# Side-chain requirements for a nanobody against a DUF4325 domain

A surface that mixes greasy side chains, charged groups and exposed backbone asks a binder to cover nonpolar patches without stranding the polar atoms beside them. Such a site, formed by helices and loops of a DUF4325 domain-containing protein from Colwelliaceae, was the target here. All structures and binding effects described below were computed, and however plausible, they remain predictions rather than measurements.

Target sequence: MITYDLKDFSVTPFGRYKTDSPYSAEAFREILILKLNEAIEQEDVVTIILDNVYGLGSSFLEESFGGLVRKGYFTKDQLLSSSPRLLNFETEHDFYLEEIEEYINTART

Starting nanobody: QVQLQESGGGLVQAGGSLRLSCAASGSTSRIRAMGWYRQAPGKEREFVAGINSDGSTDYADSVKGRFTISRDNDTVYLQMNSLKPEDTAVYYCAAGYTGVPDIERLYRYWGQGTQVTVSS

Residues were numbered sequentially along each chain, without an antibody numbering scheme. Initially, the binder's CDR1 reached target I40, Y73 and Q78 through R30 and R32. Its CDR3 spanned the helical target residues E30, I33, N37, I40 and E41 and the loop residues Y73 and F74. Each trial mutated the best binder so far, termed the parent sequence, and was compared with it.

(1) When R30L/R108A was introduced, predicted binding weakened. In the parent sequence, R30 in CDR1 had packed against target I40 and hydrogen-bonded to its backbone, while R108 in CDR3 had touched target N37 and formed a salt bridge with E41. Neither replacement could supply those polar interactions, but the variant had no reliable pose and neither mutation could be blamed individually.

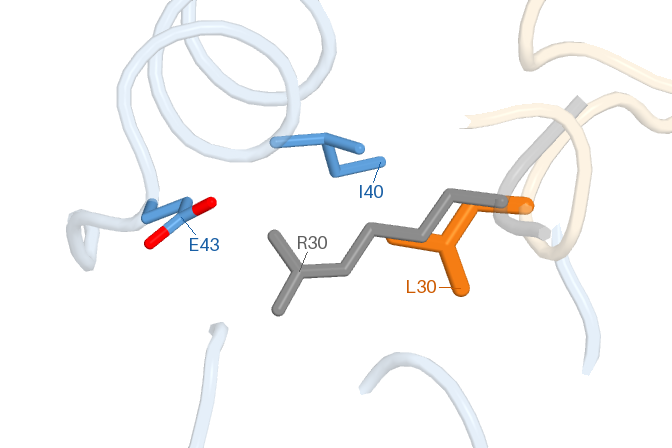
R30L near target I40 and E43, with the old side chain gray, the new one orange and target residues blue. Dashes in these pictures mark polar contacts in a single prediction; the discussion ignores those that don't recur across predictions.

(2) Y97E, in CDR3, appeared detrimental to modelled binding. The tyrosine had rested on target I40 and E41, whereas the variant could not be placed with confidence. Glutamate probably suited this spot poorly, since it removed a broad ring and brought negative charge toward an acidic residue.

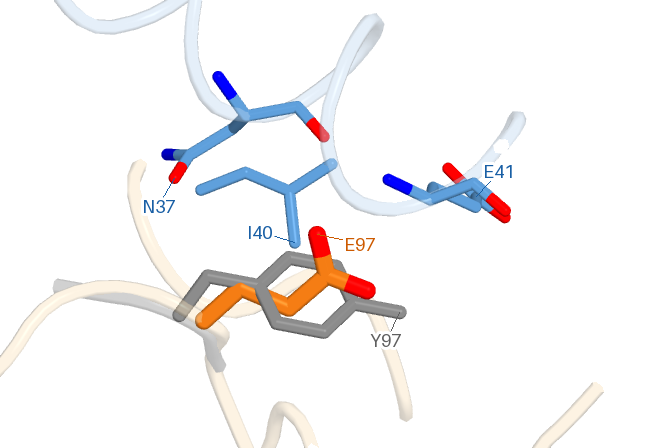
Y97E laid onto the earlier design's pose, beside target N37, I40 and E41.

(3) According to the model, G99L likely diminished binding. This CDR3 glycine had formed a backbone-to-backbone hydrogen bond with target Y73, and no dependable pose emerged with leucine. Such a close approach of two main chains may have been harder with a side chain present.

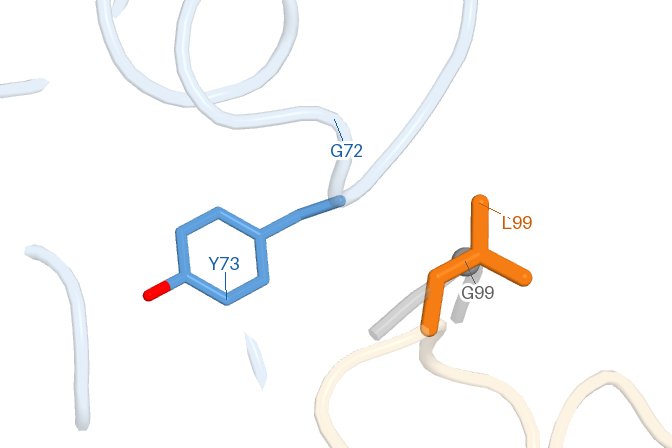
G99L beside target G72 and Y73.

(4) G99A made the binder a poorer predicted partner for the target. A single added methyl group left the pose, and with it the bond to target Y73, uncertain. This suggested that the position depended on glycine's minimal size or its unusual backbone freedom.

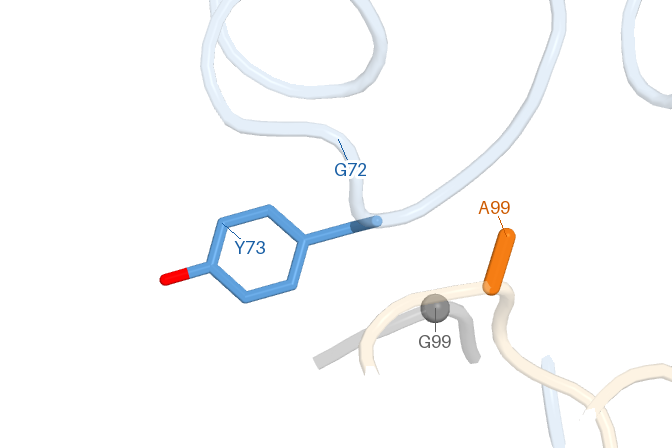
G99A beside target G72 and Y73.

(5) With R105F in CDR3, binding was expected to weaken. Arginine had formed a salt bridge with target E30, which phenylalanine could not reproduce. Losing that pairing was a possible cause, although the variant gave no trustworthy pose in which to examine it.

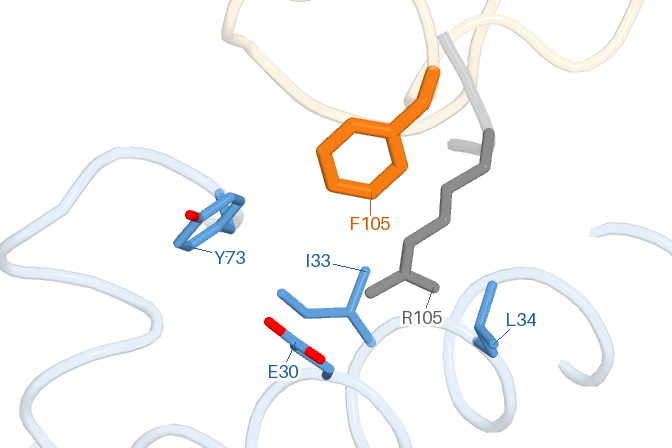
R105F near target E30, I33, L34 and Y73.

(6) R108T appeared beneficial to predicted binding. Arginine's salt bridge with target E41 and its packing on N37 gave way to simple packing of threonine against E41. These contacts did not explain the gain, though a short side chain may have been less costly to immobilize than a long, flexible one. R108T entered the parent sequence.

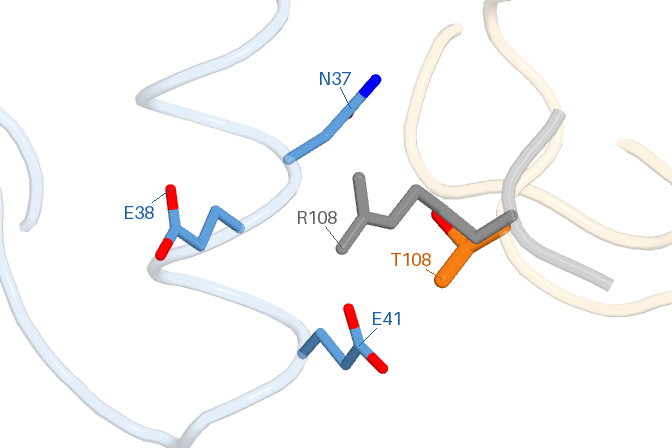
R108T near target N37, E38 and E41.

(7) The model indicated that V100R, in CDR3, likely enhanced binding. Valine had only packed against target Y73; arginine kept that contact, added G72 and hydrogen-bonded to the backbone of K71. Its long aliphatic stem and hydrogen-bonding tip plausibly suited a loop offering both a ring and exposed carbonyls. Elsewhere, binder R30 reached target E43 and binder T98 reached target Y73, while binder R32 stopped packing on target Q78. V100R was carried forward.

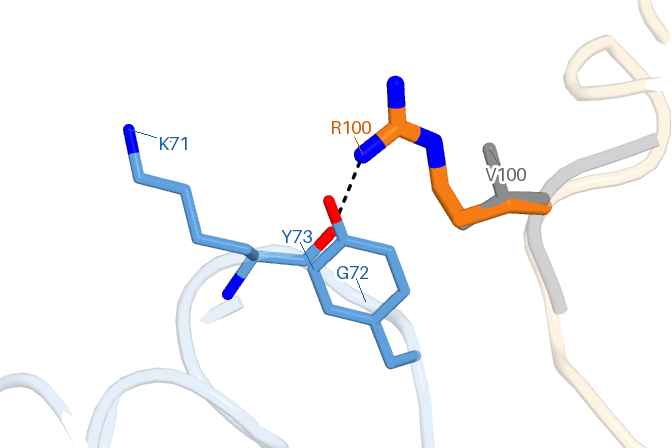
V100R beside target K71, G72 and Y73.

(8) G99F made the binder engage the target far worse in the calculation. The backbone bond to target Y73 survived, and the new ring packed on T75. Binder R30 gained a salt bridge with target E43, while binder R32 lost its hydrogen bond to target Q78. These changes hardly accounted for so large a decline, which may instead have reflected strain from replacing glycine.

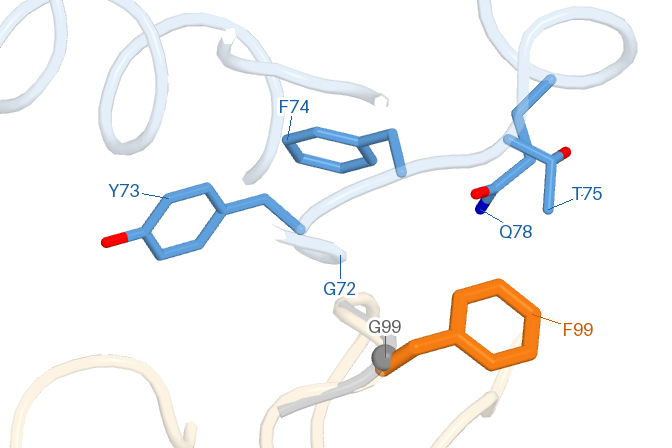
G99F among target G72, Y73, F74, T75 and Q78.

(9) When G99V was introduced, predicted binding fell sharply. Where glycine had bonded to the backbone of target Y73, valine yielded no credible arrangement. Its branching next to the main chain restricts backbone geometry, consistent with a need for glycine's freedom here.

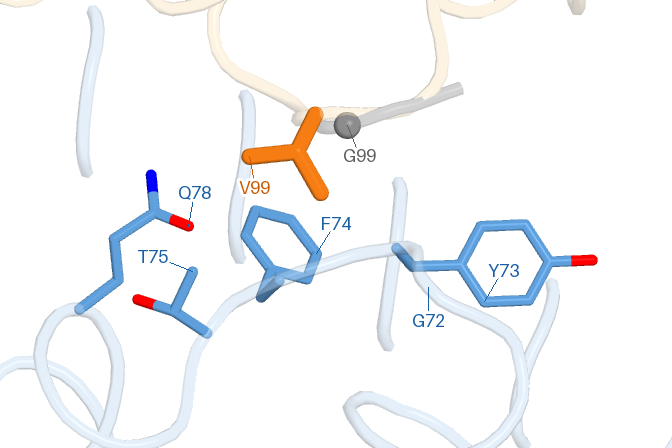
G99V among target G72, Y73, F74, T75 and Q78.

(10) S56N/Y97F appeared detrimental to computed binding. Position 56, in CDR2, made no lasting target contact with either residue. F97 preserved tyrosine's packing on target I40 and E41, along with a backbone hydrogen bond to Q78 that the parent sequence now also showed. Binder R32, R100 and R105 gained contacts with target Q78, Y73 and L34, respectively, while binder R30 and T98 lost their packing on target E43 and Y73. The missing hydroxyl may have mattered, but neither the contacts nor this paired change established that.

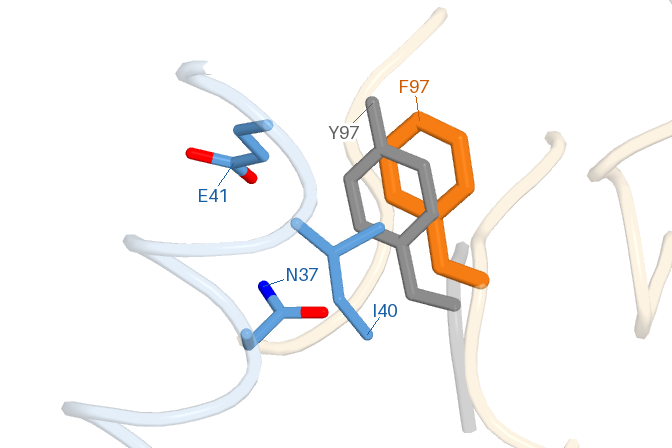
Y97F beside target N37, I40 and E41.

(11) By the model's account, Y97W likely diminished binding greatly. Tryptophan retained tyrosine's contacts with target I40, E41 and Q78 and added packing on N37. Binder R32 regained packing on target Q78, and binder R30 lost it on target E43. The contacts left the large penalty unexplained; the bigger ring may have fitted the helix less comfortably.

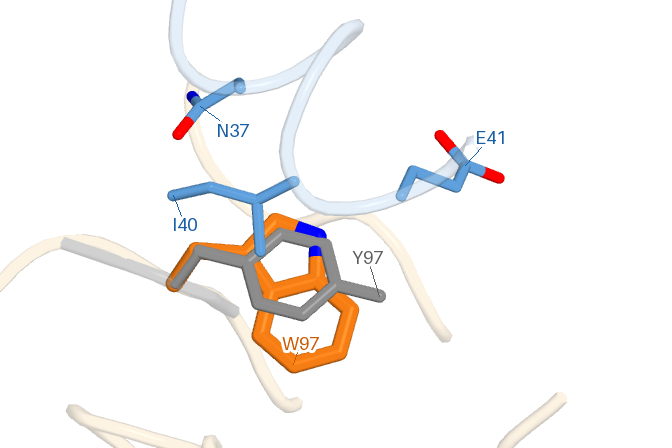
Y97W beside target N37, I40 and E41.

(12) R30I/T98S made the binder worse at engaging the target, as modelled. Isoleucine kept none of arginine's contacts with target I40 and E43. In CDR3, serine still packed on target F74 but exchanged threonine's packing on Y73 for a hydrogen bond to its backbone. Binder R32, R100 and R105 gained contacts with target Q78, Y73 and L34, respectively, whereas binder L106 lost its packing on target Y73. The effects of the two mutations could not be separated.

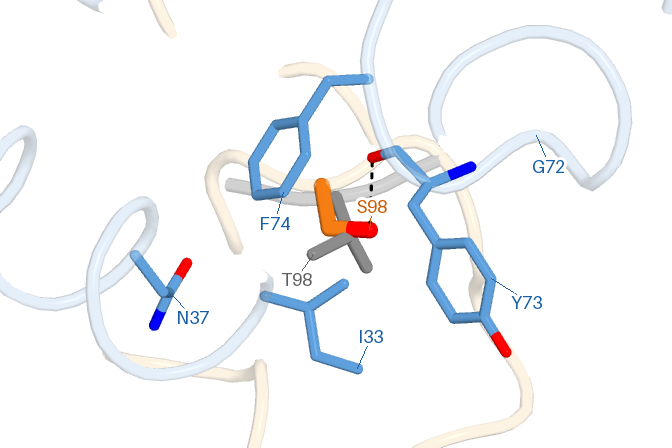
T98S with target I33, N37, G72, Y73 and F74.

(13) With Y97M, binding was predicted to weaken considerably. Tyrosine's packing on target I40 and E41 and its backbone bond to Q78 gave way to an unresolved pose. Hydrophobicity alone seemed insufficient, and the series at this position suggested a preference for tyrosine's particular shape and polarity.

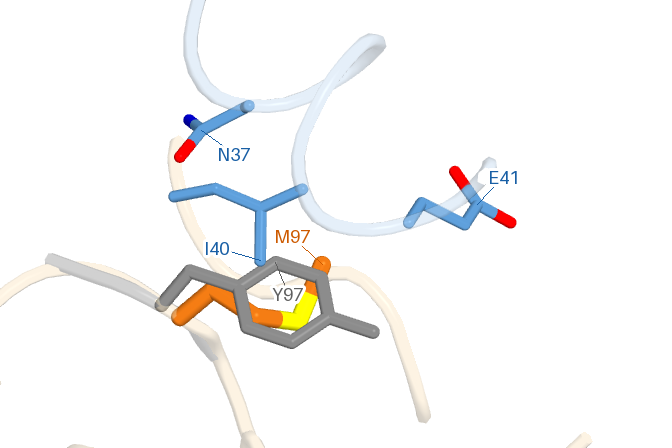
Y97M beside target N37, I40 and E41.

(14) R100S/L106N appeared strongly detrimental to predicted binding. In the parent sequence, R100 had engaged target K71, G72 and Y73, and L106, also in CDR3, had packed against target I33 and Y73. No convincing pose remained. Two shorter polar residues probably left the surface around target Y73 poorly covered, although their separate contributions were unknown.

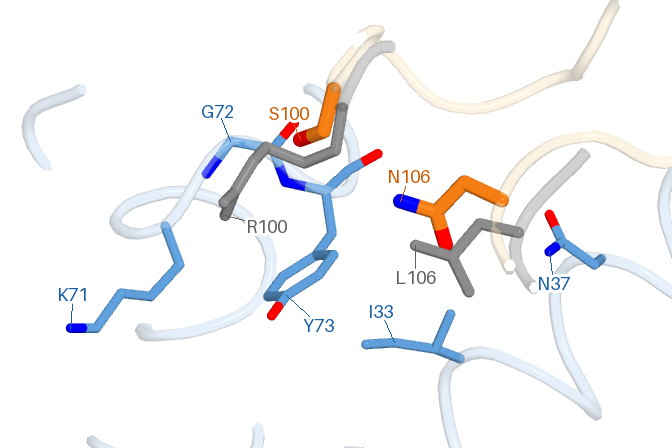
R100S/L106N laid onto the earlier design's pose, with target I33, N37, K71, G72 and Y73.

(15) The calculation indicated that G99S likely reduced binding by a wide margin. Glycine's backbone bond to target Y73 could not be confirmed, because the variant's placement was uncertain. A small polar side chain thus fared poorly, as the nonpolar ones had, pointing again to a need for glycine itself.

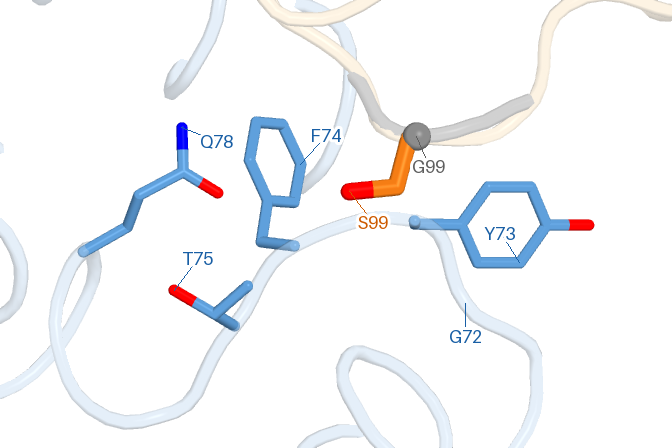
G99S among target G72, Y73, F74, T75 and Q78.

(16) S56N/T98S made the binder a far better predicted partner for the target. Position 56 again had no steady contact. S98 kept the packing on target F74 and replaced threonine's packing on Y73 with a hydrogen bond to its backbone. Binder R100 added a backbone-to-backbone bond with target G72 and a hydrogen bond to Y73, and binder R105 packed on target L34, while binder R30 released target I40 and E43. Removing threonine's methyl group may have let CDR3 settle against the target loop. However, neither mutation was tested alone, and each had appeared in a less favorable pair. Both were retained.

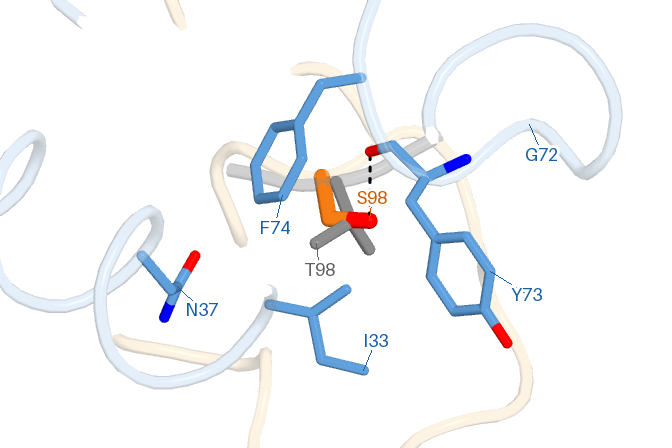
T98S with target I33, N37, G72, Y73 and F74.

The best design overall carried S56N/T98S/V100R/R108T. It was predicted to bind far better than the starting nanobody, with a confidently modelled interface.

Final nanobody: QVQLQESGGGLVQAGGSLRLSCAASGSTSRIRAMGWYRQAPGKEREFVAGINSDGNTDYADSVKGRFTISRDNDTVYLQMNSLKPEDTAVYYCAAGYSGRPDIERLYTYWGQGTQVTVSS

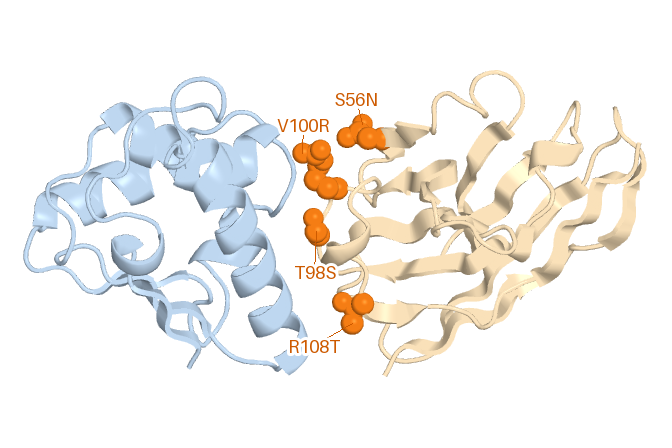
The whole final complex, with the target pale blue, the binder pale orange and side chains that differ from the start as orange spheres.

Taken together, the predictions favored a CDR3 that hydrogen-bonded to the backbone of the target's K71–Y73 loop while packing against the neighboring helix. On the loop side, they favored glycine at binder position 99, a long hydrogen-bonding arginine at 100 and, in combination with N56, a small serine at 98; binder I103 added packing on target Y73. On the helix side, they favored tyrosine at 97 over target I40 and E41, and a short polar threonine at 108 against target E41. The best design also kept arginine at 105 against target L34 and leucine at 106 against target I33 and N37, while CDR1 contributed only R32, packed on target Q78. The predictions argued against any side chain at 99, acidic, larger or flexible substitutes at 97, phenylalanine at 105, and shortening 100 and 106 together. Added contacts or salt bridges did not by themselves signal better predicted binding.